# Fitting a nanobody to a phage protein's aromatic rings and polar loop

A surface that mixes aromatic rings with a charged loop makes competing demands on a binder. The rings offer greasy faces to cover, while the loop's polar groups need new partners if they lose contact with water. Such was the site on this target, a putative DNA replication protein from Cequinquevirus, possibly a single domain of it. All structures here were computed, and every verdict on binding is a prediction drawn from a modeled interface.

Target: MNKGYYAIIPANVRYDKDLPANAKLLYGEITTLRDDNGCCWASNSYFGNLYGVSNKSVSRWIKALVDKGYITSEIVYKENTKEIIHRCIKVLGSLD

Starting nanobody: EVQLVESGGGLVQPGGSLRLSCAASGRTDDLDILGWFRQAPGQEREFVALINVATDITDYSDSAKGRFTISRDNAKNTVYLQMNSLKPEDTGVYFCAAINLGRPRKIYWGQGTQVTVSS

Computed backbone of the complex, before any changes:
């Protein structure tokens, strides 16, 4: 049985003429997949597999969203170390 | 409304293997993401692995990739984490997570199972 969930794309993102269409879809995916701290830790490979595209394509879409101020993308380190745990993507604004 | 029970933790030597299990019960038909997180003392809880229920697509943290495998049993609402080539750095409490990606989004956590990698 297919269970579905929805990606929500708010009007300001949906109608942004400077964004590629797939970046808008990725925005919706990111807003859906977040932890309790609002952090999306999924890799480019995860999104690439979902959409059937390369990691490079996903990276371009993330950069477009960052450049427009819709999301931030930060590296998370293990506390008191320089060891990288994952990337944390946060949505700017009150979607939750 | 969803309960998660982890098992399979324990003490193991470096280079060893463990298989963690997480049984979900209650209203499990709305769960979209199943995953594993871990927490060492004095550290924040960190992502280890996830599986998308609709697609079976998986993702792994850099530290887990190549050594850990997440899987699930469709019929039993159970998710597994096979951990190979264990290192002392893998020590911590491992939490099962189940996520409903609806509106509102809900995250369910298990109580955790201790994994200790020590000689």
């Amino acid at each position: 049985m297919n269970k579905g969930y929805y990606a929500i794309i708010p009007a300001n993102v949906r109608y942004d003429k400077d964004l590629p269409a797939n970046a808008k879809l990725l925005y919706g995916e990111i807003t859906t997949l977040r932890d309790d701290n609002g952090c999306c830790w999924a890799s480019n490979s995860y999104f690439g597999n979902l959409y059937g595209v390369s990691n490079k394509s996903v990276s371009r879409w993330i950069k477009a969203l960052v450049d427009k101020g819709y999301i931030t993308s930060e590296i998370v380190y293990k506390e008191n170390t320089k060891e990288i745990i994952h990337r944390c993507i946060k949505v700017l604004g009150s979607l939750d | 409304e969803v309960q998660l029970v982890e098992s399979g933790g324990g003490l193991v030597q470096p280079g060893g293997s463990l298989r963690l299990s997480c049984a979900a019960s209650g209203r499990t038909d709305d769960l979209d993401i199943l995953g594993w997180f871990r927490q060492a003392p004095g550290q924040e809880r960190e992502f280890v692995a996830l599986i998308n229920v609709a697609t079976d697509i998986t993702d792994y943290s850099d530290s887990a990739k190549g050594r850990f495998t997440i899987s699930r049993d469709n019929a039993k609402n159970t998710v597994y984490l096979q951990m190979n080539s264990l290192k002392p750095e893998d020590t911590g409490v491992y939490f099962c997570a189940a996520i409903n990606l609806g509106r509102p989004r809900k995250i369910y956590w298990g109580q955790g199972t201790q994994v200790t990698v020590s000689s």

Numbering runs sequentially along each chain, without an antibody scheme. At the start, the binder's CDR1 lay against target Y5 and L33, its CDR2 and framework covered target W41 and Y46, and CDR3 reached target R34 and D35. Each mutant was built on the best design so far, the working design, and compared with it.

## 1. A54->D and L101->Y

For this mutant, predicted binding strength shrank. Binder A54 in CDR2 had no steady contact, while L101 in CDR3 rested on target Y5. The added charge or the larger ring could have been responsible, but no reliable pose emerged to distinguish them.

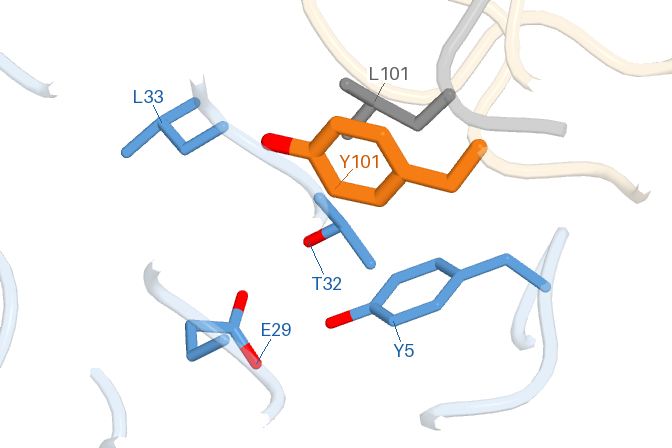
L101->Y near target Y5, T32 and L33, with the old side chain gray, the new one orange and target residues blue. These views use one predicted model apiece and draw its polar contacts as dashes; the text goes by what most predictions agree on, which may be fewer bonds.

## 2. D29->Y and R103->D

Introducing these mutations brought a decline in expected binding. Binder D29 in CDR1 had no consistent partner, and R103 in CDR3 leaned on target I8. Aspartate lacks arginine's long aliphatic stem and reverses its charge, though the mutant's placement was too uncertain to confirm a cause.

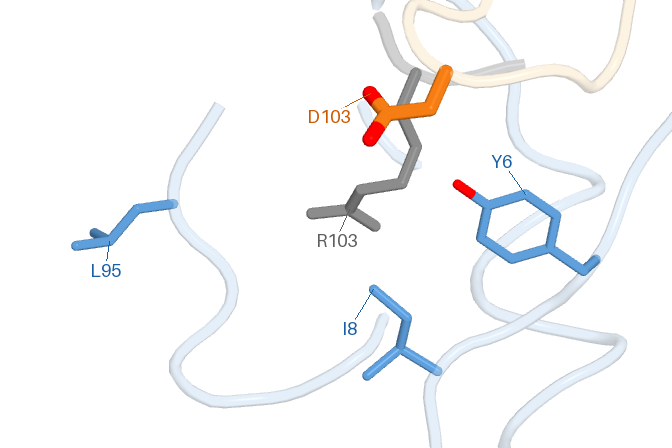
R103->D beside target Y6, I8 and L95.

## 3. L31->F, L101->T and R105->Y

Modeled binding deteriorated sharply, and no convincing complex formed. Binder R105 in CDR3 had hydrogen-bonded to the backbone of target R34 and D35, an arrangement tyrosine would struggle to copy. The other two mutations, in CDR1 and CDR3, cloud the blame.

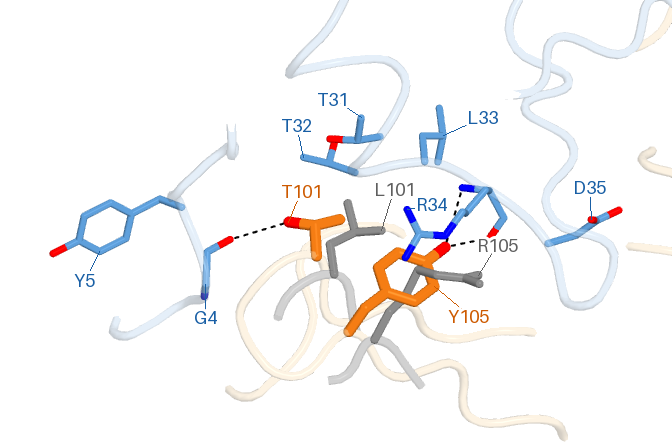
R105->Y and L101->T near target Y5, T32, R34 and D35.

## 4. L31->F

Given this mutation alone, the model expected essentially unaltered binding. Neither side chain engaged the target steadily, and losing a hydrogen bond between binder Q43 and the backbone of target E79 had little apparent cost. F31 by itself therefore could not explain the previous mutant. The starting sequence remained the working design.

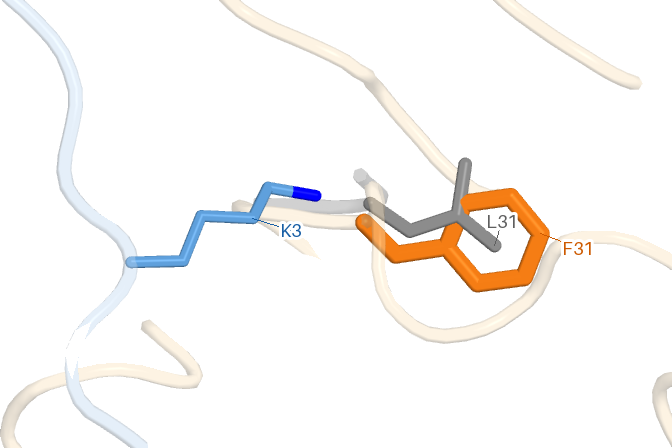
L31->F near target K3.

## 5. I33->V, L101->T and I107->L

This trio was predicted to favor complex formation, and it became the working design. Binder T101 traded leucine's contact with target Y5 for packing on T32 and a hydrogen bond to the backbone of Y6. A small hydroxyl-bearing side chain plausibly suits that exposed backbone.

In CDR3, binder L107 extended its contact from target D35 to D36, while V33 in CDR1 stayed on target L33. Binder I99 also settled against target L33. No single mutation can claim the gain.

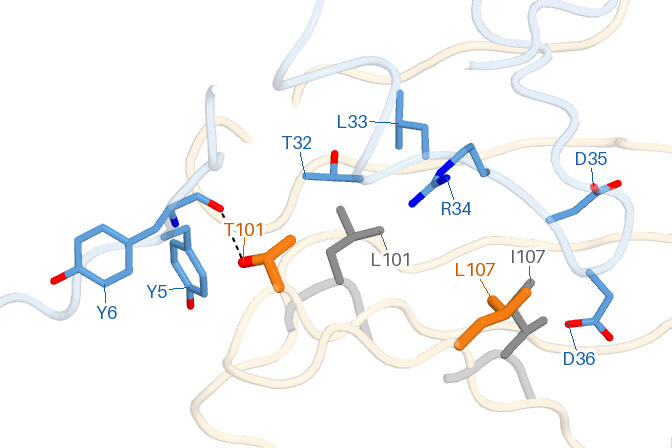
L101->T and I107->L near target Y6, T32, D35 and D36.

## 6. L31->F, R103->N and L107->I

Here the computed strength of binding fell steeply, with no dependable pose. Binder R103 had only grazed target I8, whereas L107 lay along target D35 and D36. Both F31 and I107 had been tolerated earlier, which casts suspicion on N103 or on the combination.

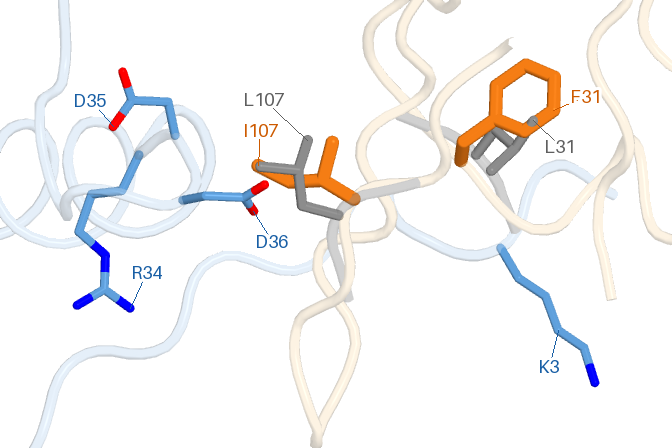
L107->I and L31->F with target K3, R34, D35 and D36.

## 7. L31->V, I57->Y and I99->N

With these three, predicted binding declined. In CDR2, binder I57 had nestled among Y46, N49 and L50 of a target helix, and tyrosine kept only the latter two. Polar N99 gave up target L33, while V31 stayed clear of the interface. Binder R105 also lost backbone hydrogen bonds. Poorer hydrophobic fit may have outweighed new framework contacts with target D35 and N37.

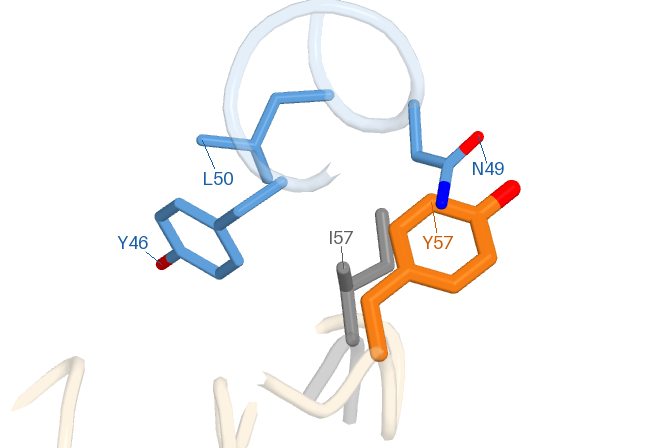
I57->Y against target Y46, N49 and L50.

## 8. D32->F and D59->H

Binding deteriorated greatly in the model, which could not place this mutant confidently. Binder D32 in CDR1 had rested on target Y5. D59 in CDR2 had hydrogen-bonded to both the side chain and backbone of target S43 while touching Y46. A compact carboxylate suits such closely spaced donors, and histidine probably could not replace it, although F32 may have contributed.

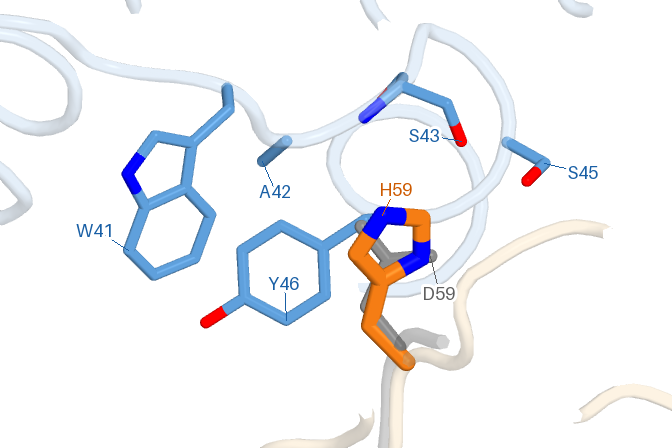
D59->H near target W41, S43 and Y46.

## 9. A54->P, D59->T and R105->N

Given these mutations, the model expected much weaker binding and found no trustworthy pose. Two polar anchors were shortened together: binder D59 at target S43, and R105, now bonded to the backbone of target T32 and R34. Proline at binder position 54, which had merely brushed target Y5, might also have strained CDR2.

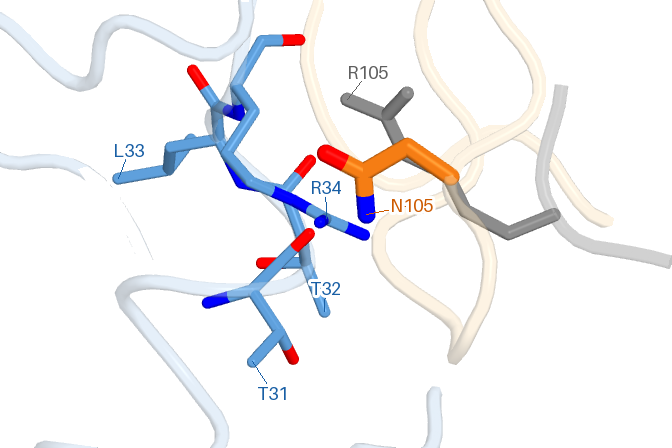
R105->N, laid onto the earlier design's pose, beside target T31, T32, L33 and R34.

## 10. I99->V

Relative to the working design, this mutation seemed to disfavor the modeled complex. Binder I99 had packed against target L33, but valine, one carbon smaller, only skimmed target T32 and W41. The trim probably left a gap.

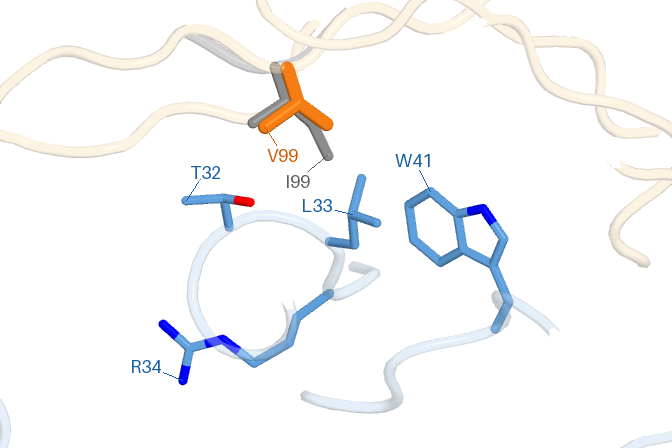
I99->V among target T32, L33 and W41.

## 11. L50->M and I99->V

For this pair, predicted binding strength grew, and both mutations were carried forward. Binder L50 in CDR2 had been touching only target Y46. The longer, more flexible methionine reached target L33, W41 and A42 as well, and binder V99 now sat against W41. Since V99 alone had been unfavorable, M50 made the difference, perhaps by filling space the valine left open.

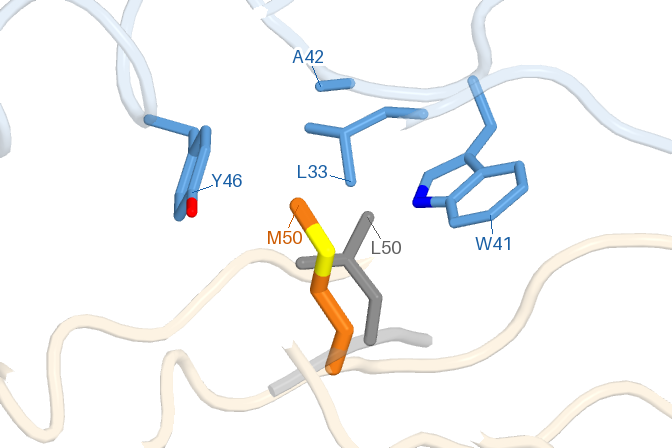
L50->M among target L33, W41, A42 and Y46.

## 12. R105->T

Introducing threonine lowered expected binding. Binder R105's hydrogen bonds to the backbone of target T32 and R34 gave way to a glancing contact with T32, and binder T101 slipped off target Y5. This isolated change suggests that arginine's reach and hydrogen-bond donors were worth having, even beside the like-charged target R34.

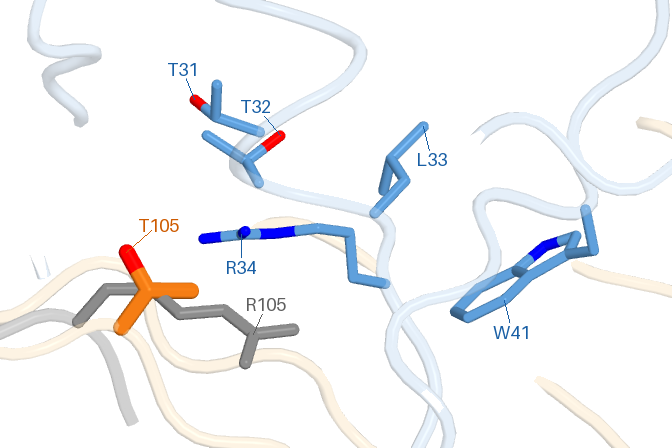
R105->T beside target T32, L33 and R34.

## 13. D32->E, D59->E and L107->W

Computed binding became far worse, and the pose was unresolved. The glutamates preserved charge but lengthened the side chains facing target Y5 and S43, while tryptophan added bulk against target D35. Any of these could have spoiled a close fit.

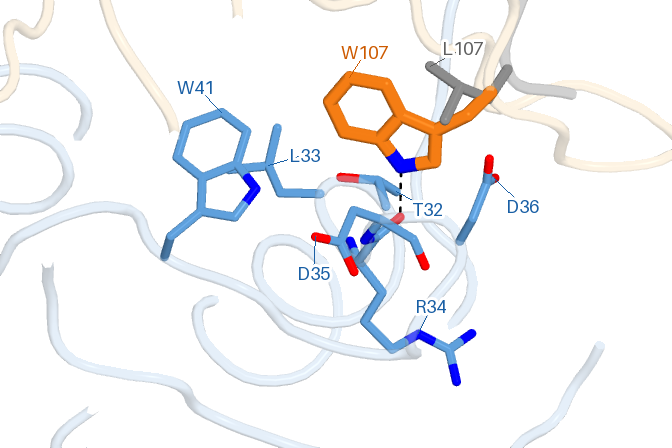
L107->W near target R34, D35, D36 and W41.

## 14. T28->I, D29->E and P104->G

The model expected improved binding from this set, which became the working design. Neither binder position 28 in CDR1 nor 104 in CDR3 held a steady contact before or after. Binder D29's backbone hydrogen bond with target G4 gave way to E29's light touch on M1 and N2, and binder D32 gained a hydrogen bond to the backbone of target Y5. The loops may have settled differently, but the contacts explain little.

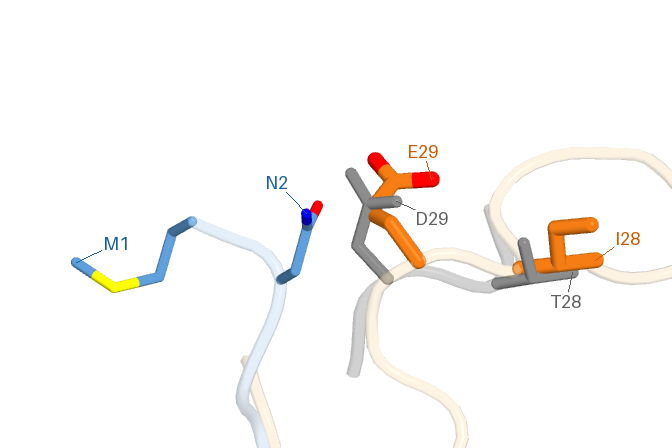
D29->E and T28->I near target M1 and N2.

## 15. N100->K

This CDR3 mutation was predicted to favor the complex and was kept. Neither asparagine nor lysine made a lasting target contact. Binder L107 gained target W41, while M50 lost target L33 and A42 and binder D32 lost its new hydrogen bond. These shifts offer no clear reason for the gain.

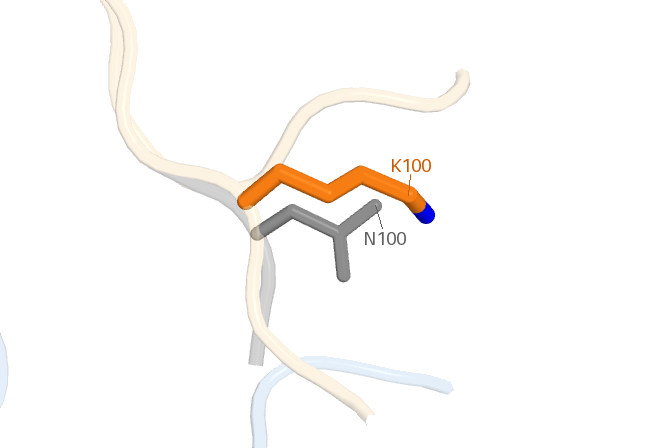
N100->K, with no target residue close enough to be drawn.

## 16. I28->T and V33->I

With these two reversions, modeled binding strength shrank. Binder I33 touched target Y5 and L33 just as valine had, and position 28 still had no steady partner. Binder M50 regained target L33, but L107 lost target W41. The extra carbon may have nudged the packing, though the reversions were not tested separately.

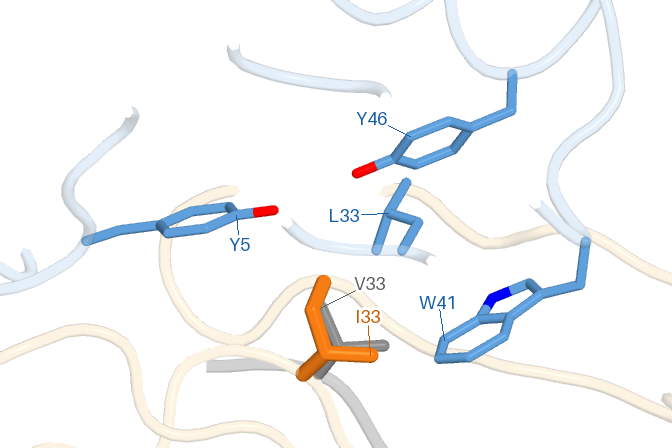
V33->I among target Y5, L33, W41 and Y46.

## 17. A54->I, T55->V and T58->V

Introducing these CDR2 mutations produced a decline in predicted binding. Binder I54 reached target Y5, but V55 and V58 only grazed target L50 and Y46, as the threonines had. Binder L107 again lost target W41. Removing hydroxyls from the interface's rim apparently bought little packing.

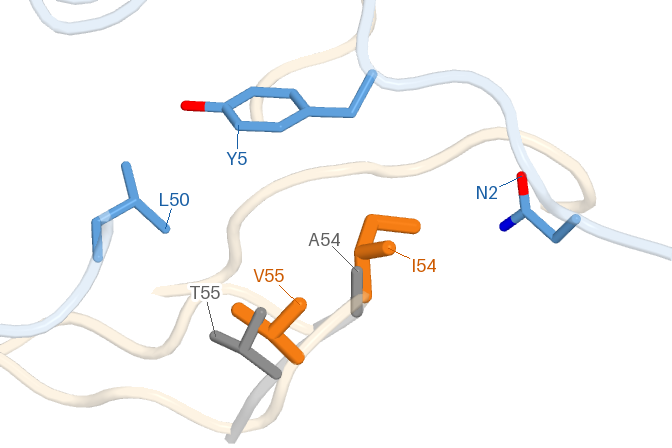
A54->I and T55->V near target N2, Y5 and L50.

## What this target wants

The best design overall was mutant 15, with a confidently modeled interface and predicted binding far better than the start. It carried T28->I, D29->E, I33->V, L50->M, I99->V, N100->K, L101->T, P104->G and I107->L.

Final nanobody: EVQLVESGGGLVQPGGSLRLSCAASGRIEDLDVLGWFRQAPGQEREFVAMINVATDITDYSDSAKGRFTISRDNAKNTVYLQMNSLKPEDTGVYFCAAVKTGRGRKLYWGQGTQVTVSS

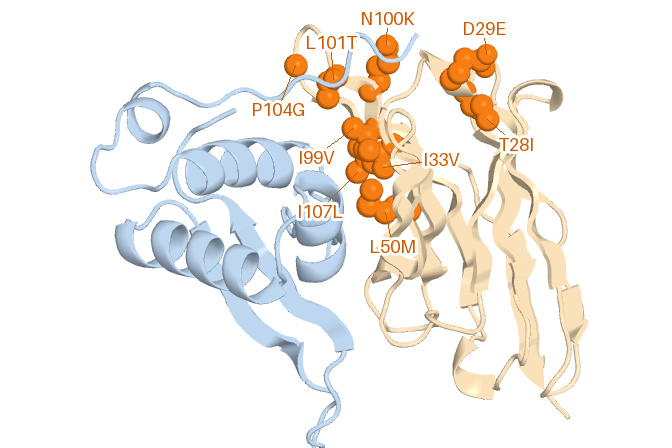
The final complex, with the target pale blue, the binder pale orange and side chains that differ from the start as orange spheres.

The predictions favor close hydrophobic cover for the target's rings. Binder F37, F47, M50, V99 and L107 surrounded target W41, with V99 paying off only alongside flexible M50. Aliphatic binder residues also served elsewhere, with I57 against target Y46 and L50, and V33 against target Y5 and L33.

Around that core, they favor polar side chains of the right length: short binder D59 at target S43, N52 at target Y46, small T101 at the backbone of target Y6, and long R105 at the backbone of target R34. Binder framework residues E44 and W109 added hydrogen bonds to target N37 and D36.

They argue against shortening binder R105 and, less directly, against replacing D59, making position 99 polar, or putting bulky rings at 57, 101 or 107. Those last warnings come from mutants with several changes, so each remains an inference.